The target is the ATP synthase F1 complex delta/epsilon subunit N-terminal domain-containing protein.

Target sequence: MKIQRKNRISMSFEIKIVSKNGLEFESEVDSVTLPAKDGYITVLRSHASLITSLNAGTITARFSGQKEKNIEIMGGFSEIKDNKLTVLID

Starting minibinder sequence: SPMKEFLIASAIRAVEAFAKLEKETDEKKKKEALQKVVDLAEDVLKVYKPGAELLSKIIDAMKEQLKKGEIDKKKAVKAVNEFISFLREAAKQQ

Modelled complex:
Amino acid sequence: MKIQRKNRISMSFEIKIVSKNGLEFESEVDSVTLPAKDGYITVLRSHASLITSLNAGTITARFSGQKEKNIEIMGGFSEIKDNKLTVLID
Amino acid sequence: SPMKEFLIASAIRAVEAFAKLEKETDEKKKKEALQKVVDLAEDVLKVYKPGAELLSKIIDAMKEQLKKGEIDKKKAVKAVNEFISFLREAAKQQ
């Protein structure tokens, strides 16, 4: 059996998405693409710390096994710190 | 802006406490999580004056839960979520 890329599983990090209604989504993910103010950005486990504003658009969370979840937002803010991504959505 | 970043970071810390409060069953740990939110909200009140009356009422609601023998989780979570909403709106104003 060919050696599969192991870095997908070992490169996971935590995301939390919160709205006016409370916690909407919490998971471990391989990557997240965010509609940041200056364009879409993709966050991986080792991303530098960052706080940014988010435009209306799509958050794409990617999981092991090639699964994706798309979450439509009207805007918000995000923080990347200590391998945790927290998103406050409108 | 330093105020906007402070407000967003504060909202993130409140979200962390919210998540812990929702899941936690140990009364001491619930009170610890809620106390952290009160402390954070009082820090915000010291430096961010718009809406201070509303923020004070939110703080009072959280403090009322801390006085109880057992926290009413629904009320505590509601108050923390109101604080998060306050911070989000304040950050937009910056």
């Amino acid at each position: 059996m060919k050696i599969q890329r192991k870095n997908r599983i070992s490169m996971s990090f935590e995301i939390k998405i919160v709205s006016k209604n409370g916690l909407e989504f919490e998971s471990e993910v391989d990557s997240v693409t965010l509609p940041a103010k200056d364009g879409y950005i993709t966050v991986l486990r080792s991303h530098a710390s960052l706080i940014t504003s988010l435009n209306a658009g799509t958050i794409t969370a990617r999981f092991s096994g090639q699964k994706e979840k798309n979450i439509e937002i009207m805007g918000g803010f995000s923080e990347i710190k200590d391998n945790k991504l927290t998103v406050l959505i409108d | 802006s330093p105020m906007k970043e402070f407000l967003i970071a504060s909202a993130i810390r409140a979200v962390e406490a919210f998540a812990k409060l929702e899941k936690e069953t140990d009364e001491k740990k619930k009170k610890e999580a809620l106390q952290k939110v009160v402390d954070l909200a009082e820090d915000v009140l010291k430096v961010y004056k718009p809406g201070a009356e509303l923020l004070s009422k939110i703080i009072d609601a959280m403090k009322e839960q801390l006085k109880k023998g057992e926290i009413d989780k629904k009320k505590a979570v509601k108050a923390v979520n109101e604080f998060i909403s306050f911070l989000r709106e304040a950050a937009k104003q910056q």

All structures and changes in binding described here are computed, not measured.

The first variant carries A19W and A91K, and computed binding falls far below that of the start. Binder A19, on helix 1, has no steady target contact, while A91, on helix 4, rests against target F77. The variant has no reliable pose, so crowding by the tryptophan and a charge placed beside an aromatic ring are only possible explanations. The start remains the incumbent.

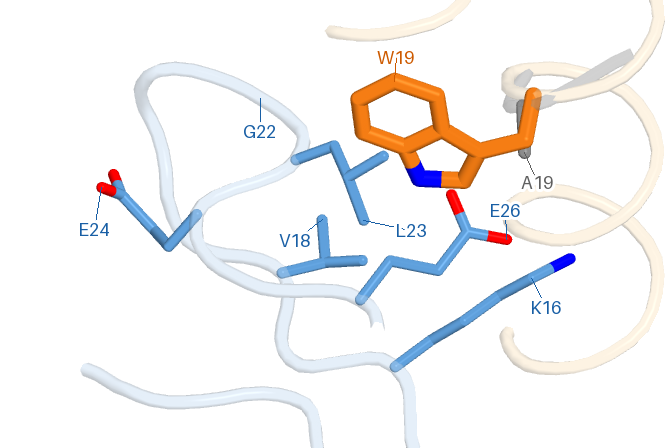
A19W laid onto the earlier pose near target V18, G22 and L23, with the old side chain gray, the new one orange and target residues blue. In every panel, a dashed line is a polar contact in that particular model; only those that persist from model to model count as bonds in the text.

I8L with K92L is strongly disfavored by the calculation. In the incumbent, I8 lies against target I51 and F77, and K92 touches target F77 while forming a salt bridge with target D90. Leucine cannot keep that bridge, and it branches differently from isoleucine. Either could matter, but the variant cannot be placed with confidence.

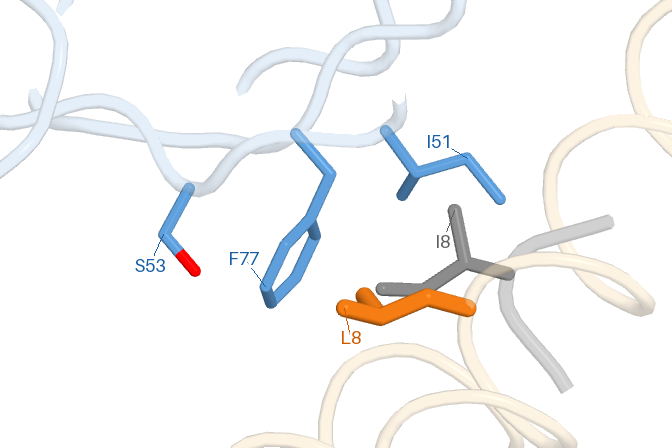
I8L beside target I51, S53 and F77.

R13M with R88E scores below the incumbent. Binder R13 pairs with target E79, although it also sits near the like charge of target K81. Binder R88 only grazes the target, including D90. No dependable pose emerges; plausibly, methionine forfeits a useful salt bridge or glutamate is repelled by D90.

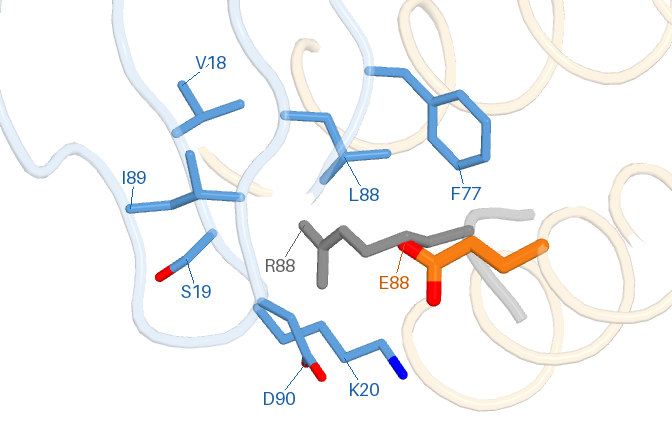
R88E among target K20, F77, L88 and D90.

R13Q and V15L together give a predicted loss. Glutamine lacks the charge that R13 offers target E79, and leucine needs more room than V15, which sits against target V18. With the variant's pose uncertain, the contacts cannot say which matters.

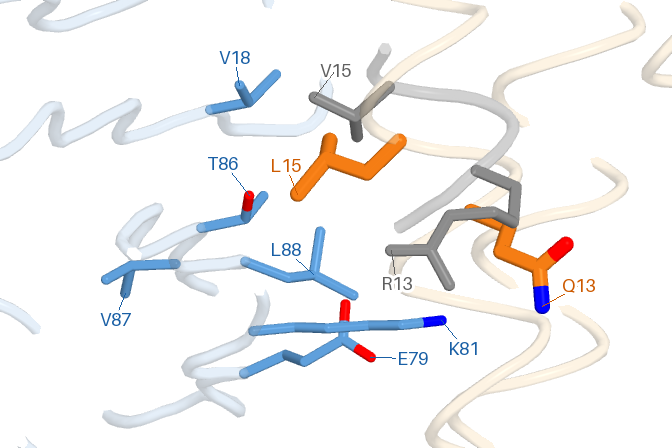
V15L and R13Q with target V18, E79, K81 and L88.

With A19I and N81D, computed binding goes up sharply, and both mutations are carried forward. Binder I19 brushes target K16, V18 and L23, where alanine had no steady contact. On helix 4, N81 hydrogen-bonded to the backbone of target K20, whereas D81 only grazes that residue. Added hydrophobic surface and a negative charge near a lysine may help, but such light contacts hardly explain so large a gain.

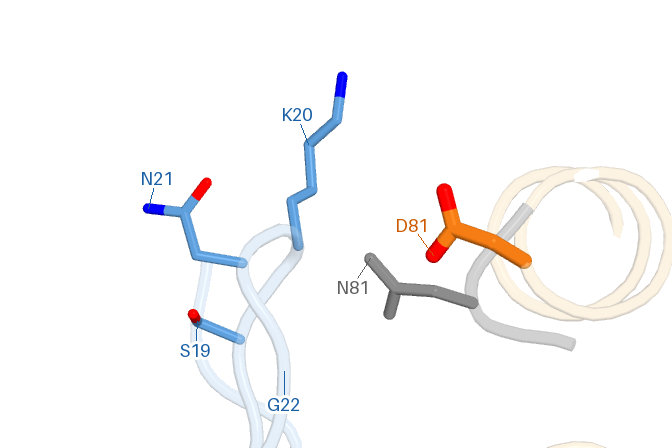
N81D beside target S19, K20, N21 and G22.

V15K plus R88W comes out behind the new incumbent in the prediction. Binder K15 keeps valine's contacts with target V18 and L88 and adds a hydrogen bond to the backbone of target S19. Binder W88 spreads over target G76, F77, L88, I89 and D90, but gives up arginine's hydrogen bond to the I89 backbone and its salt bridge with D90. Binder K92 also loses target F77 and D90. The lost charge pairs, or a lysine among hydrophobic side chains, may outweigh the added contact.

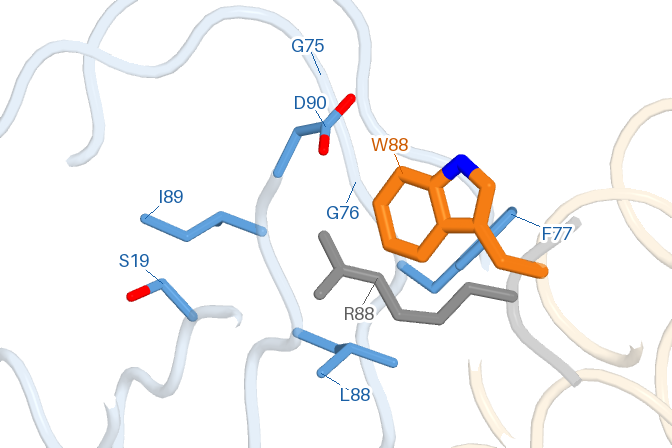
R88W with target G76, F77, L88, I89 and D90.

E5M with I12L scores far below the incumbent. Binder M5 settles against target I51, which glutamate only skimmed. However, L12 keeps target E79 and T86 while losing isoleucine's contact with target L88. Binder R88 picks up that leucine, but A91 and K92 leave target F77. The shape of I12 may matter, although this pair does not isolate it.

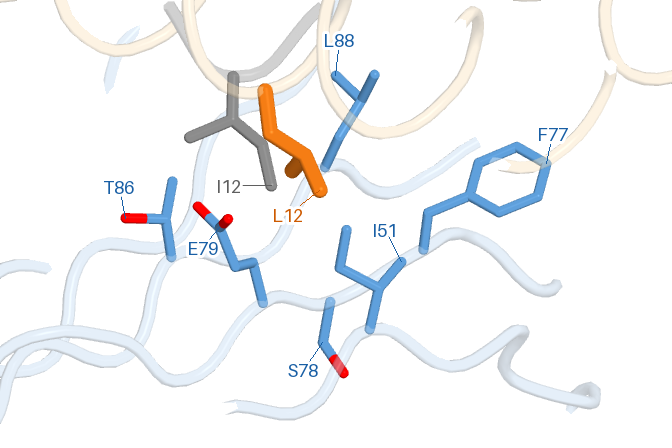
I12L facing target E79, T86 and L88.

E22K and A91I bring a large predicted gain, and this variant becomes the incumbent. Binder E22 had no steady contact, whereas K22 hydrogen-bonds to the backbone of target K20. Binder I91 meets target F77 as alanine did, presumably covering more of the ring. Meanwhile V15 exchanges target V18 for S19 and K20, and R88 loses its backbone hydrogen bond. Binder R13 is no longer close to target K81, though binder K4 now approaches target K37. Neither mutation can be credited alone.

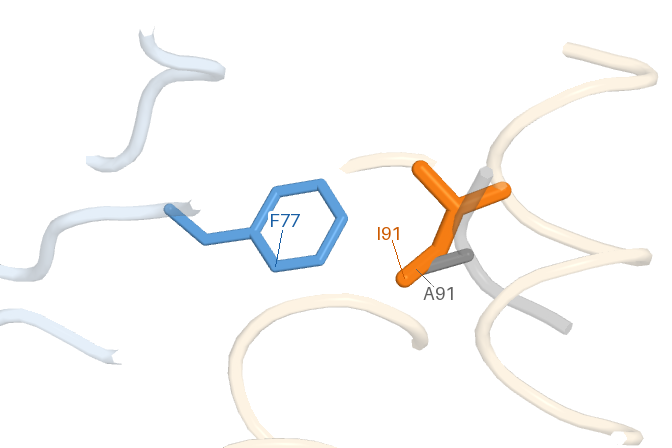
A91I beside target F77.

For R13M with V15L, computed binding drops steeply. The incumbent's R13 pairs with target E79, and its V15 fits against target S19, K20 and L88; the variant has no trustworthy pose. Both mutations have already appeared in losing pairs, which suggests a need for the arginine, the compact valine or both.

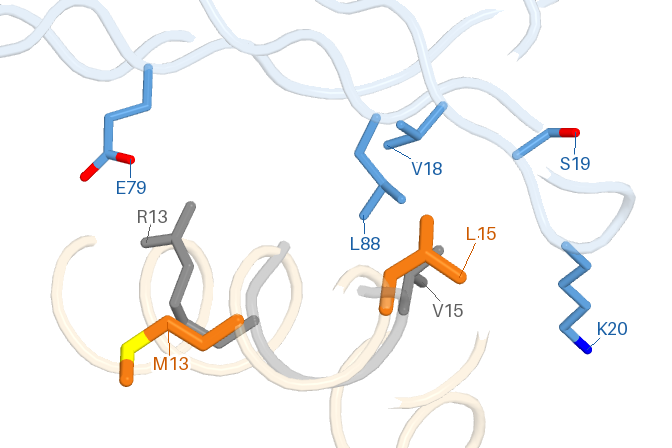
V15L and R13M with target S19, K20, E79 and L88.

The calculation disfavors A9S with I12V. Binder S9, like alanine, makes only glancing contact with target I51 and E79. Binder V12, a carbon smaller than isoleucine, holds target E79 and T86 but no longer reaches L88. The pose shifts: K4 gains a hydrogen bond to target S53, while V15 and F18 come away from target K20. As with I12L, losing the contact between position 12 and target L88 is a plausible cost.

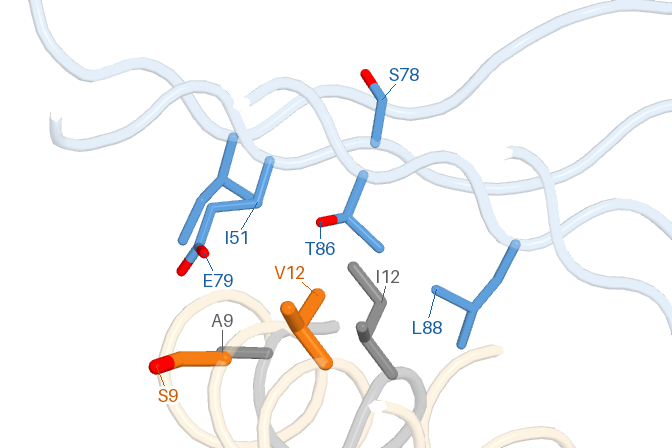
I12V and A9S near target I51, E79, T86 and L88.

V44Y with E64K leaves computed binding about level, and the incumbent stays. These positions lie on binder helices 2 and 3 and make no steady target contact before or after, which probably explains why even a charge reversal has so little effect.

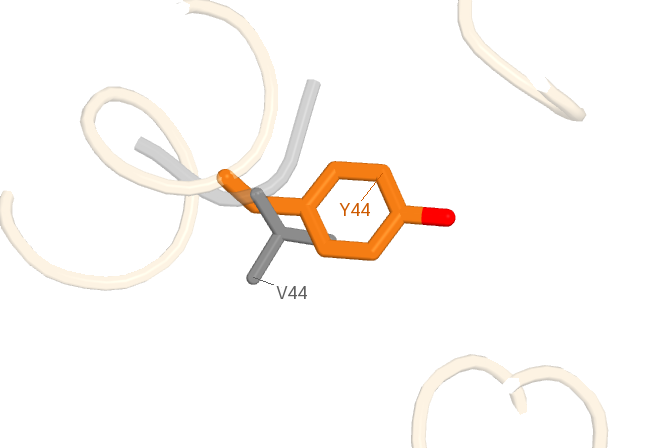
V44Y, with no target residue close enough to draw.

R13K with D81N comes out far behind in the prediction. Lysine keeps the positive charge at position 13, yet loses the salt bridge with target E79, perhaps for want of arginine's reach. The incumbent's D81 by now forms a salt bridge with target K20, which neutral N81 only brushes. Binder I12 also loses target L88. Two conservative mutations thus remove two charge pairs, a likely source of the loss.

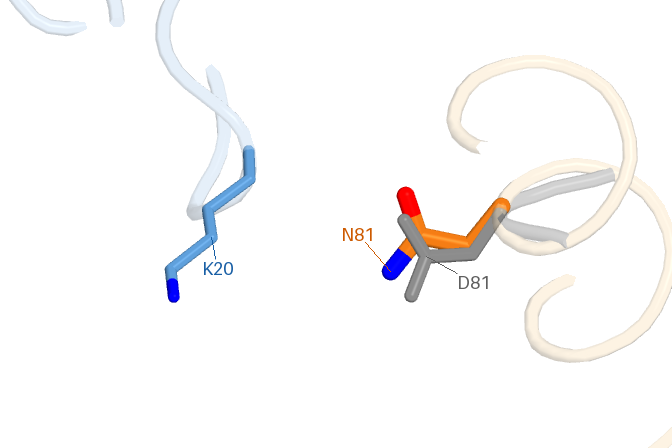
D81N near target K20, with the old binder laid onto the new pose.

S85D with R88N scores above the incumbent, and both mutations are kept. Binder S85 had no steady contact, but D85 forms a salt bridge with target K20, one helical turn from D81. Binder N88 surrenders arginine's bridge to target D90 and only skims target F77, while V15 loses its contact with K20. A second carboxylate at that lysine may more than repay these losses, though the two mutations are not tested apart.

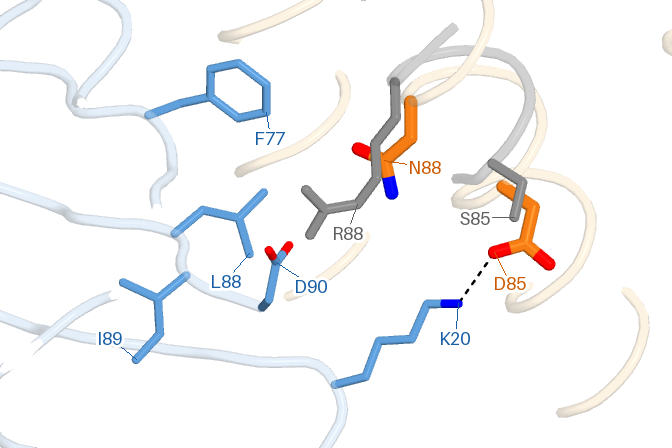
R88N and S85D with target K20, F77 and D90.

I12M and F18Y produce a large predicted loss. Binder M12 retains target E79, T86 and L88 and adds S78, and Y18 leans on target K20 as phenylalanine did. Binder V15 loses target S19, but the contacts do little to explain the size of the drop. Methionine's flexibility or the burial of tyrosine's hydroxyl could be costly.

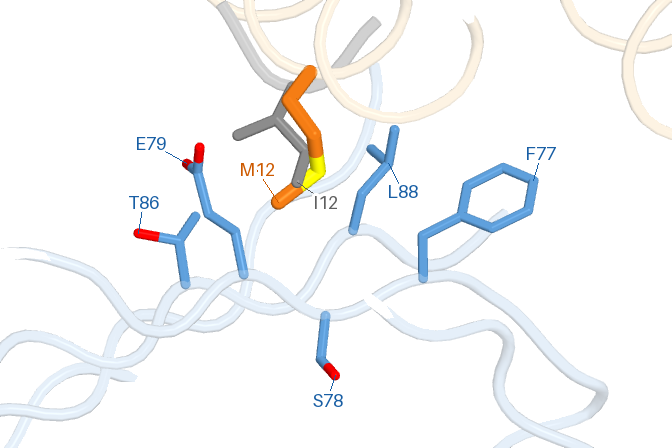
I12M against target S78, E79, T86 and L88.

With E5F and V15N, computed binding goes down a long way. Binder F5 lies against target I51, as the incumbent's glutamate does. Binder N15 keeps target L88 and hydrogen-bonds to the backbone of target S19, but loses valine's contact with target V18. As with V15K, that hydrogen bond may not repay putting a polar group on a hydrophobic patch.

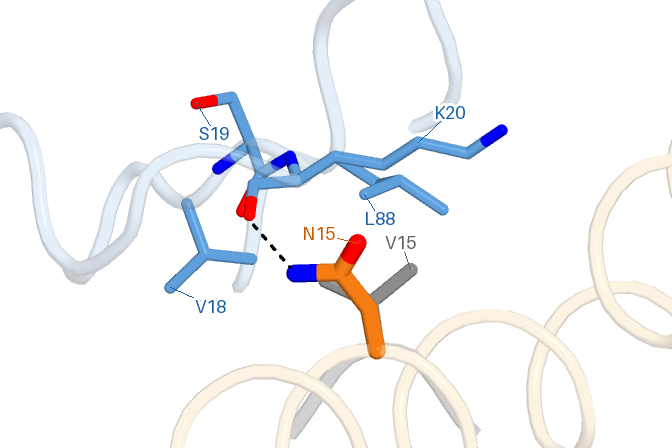
V15N among target V18, S19, K20 and L88.

F18L with I19T is disfavored by the calculation. Binder L18 still rests on target K20, and D81 gains packing there. However, I19 sat firmly against target V18 and G22, whereas T19 only grazes target S19 and G22. Thinner hydrophobic contact at position 19 is a reasonable explanation, although removing the ring at 18 may contribute.

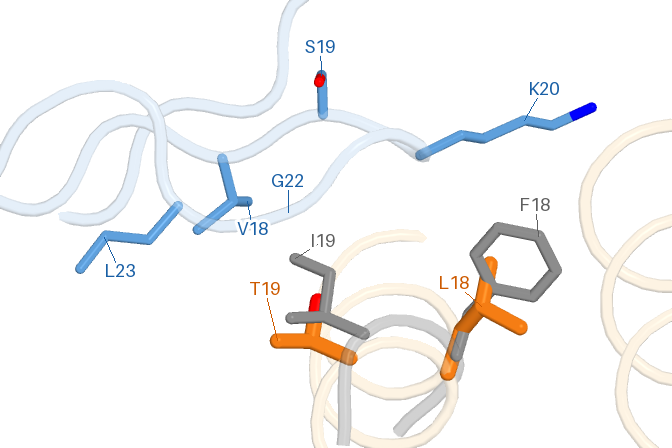
I19T and F18L near target V18, S19, K20 and G22.

I8F plus I91M falls behind the incumbent in the prediction. Binder F8 keeps target I51 and F77 and extends to S78, E79 and T86, while M91 stays on target F77. The pose shifts, and binder I12 and R13 both lose target E79, breaking the salt bridge. The ring seems to win its contacts at its neighbors' expense.

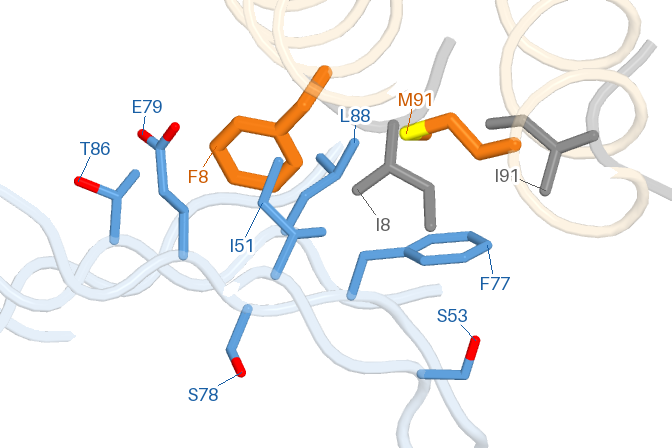
I8F and I91M with target I51, F77, S78, E79 and T86.

I8Y with I19F scores far below the incumbent. Aromatic rings replace the isoleucine that meets target I51 and F77 and the one that meets target V18 and G22. They may be too bulky for helix 1 to seat properly, but there is no reliable pose to confirm this.

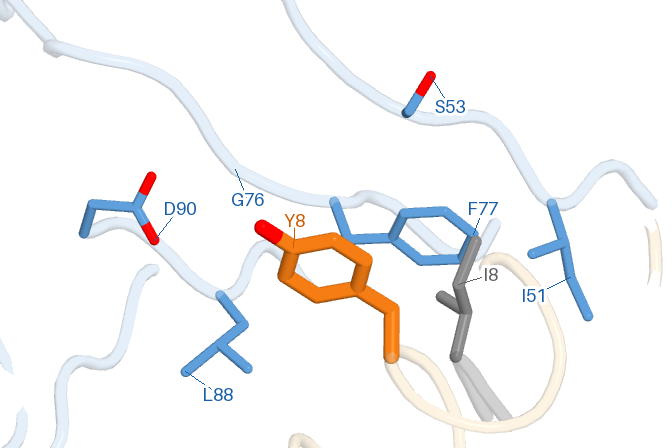
I8Y near target I51, S53 and F77.

I8W and K22N give a large predicted loss. Binder W8 reaches beyond target I51 and F77 to S78, E79, T86 and L88, and hydrogen-bonds to E79. Yet the pose shifts, with E5 leaving target I51 and I12 leaving target E79 and T86. The shorter N22 also loses lysine's hydrogen bond to the target K20 backbone. As with I8F, bulk at position 8 appears to displace other contacts.

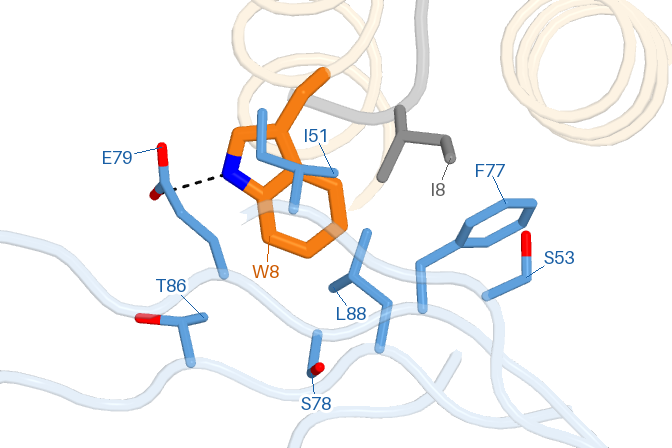
I8W among target I51, F77, E79, T86 and L88.

The best design carries A19I, E22K, N81D, S85D, R88N and A91I. Its computed binding is far above that of the start, and its interface is predicted with confidence.

Final sequence: SPMKEFLIASAIRAVEAFIKLKKETDEKKKKEALQKVVDLAEDVLKVYKPGAELLSKIIDAMKEQLKKGEIDKKKAVKAVDEFIDFLNEAIKQQ

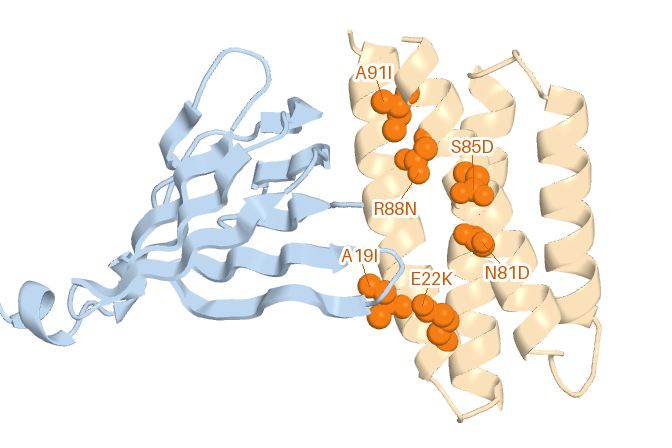
The final complex, with the target pale blue, the binder pale orange and side chains that differ from the start as orange spheres.

The predictions favor a binder that lays compact, branched hydrophobic side chains across the target's strands. On helix 1, I8 meets target I51 and F77, I12 meets target E79, T86 and L88, V15 meets target V18, S19 and L88, and I19 meets target V18 and G22. From helix 4, I91 adds to the cover of target F77.

They also favor surrounding the target's loop residue K20. Binder D81 and D85 supply negative charges, F18 and I84 supply hydrophobic packing, and K22 offers a long hydrogen-bond donor to its backbone. Elsewhere, binder E5 rests on target I51, and R13 forms a salt bridge with target E79 that lysine does not reproduce. A bridge from position 88 to target D90 appears dispensable.

The calculation disfavors variants with aromatic rings at binder position 8 or 19, leucine at 8, 12 or 15, valine or methionine at 12, polar side chains at 15 or 19, or any tested replacement of R13. Because the mutations come in pairs, these preferences are inferences about single positions. Across the series, a larger side chain that touches more of the target often accompanies a predicted loss when the packing and charge pairs around it give way.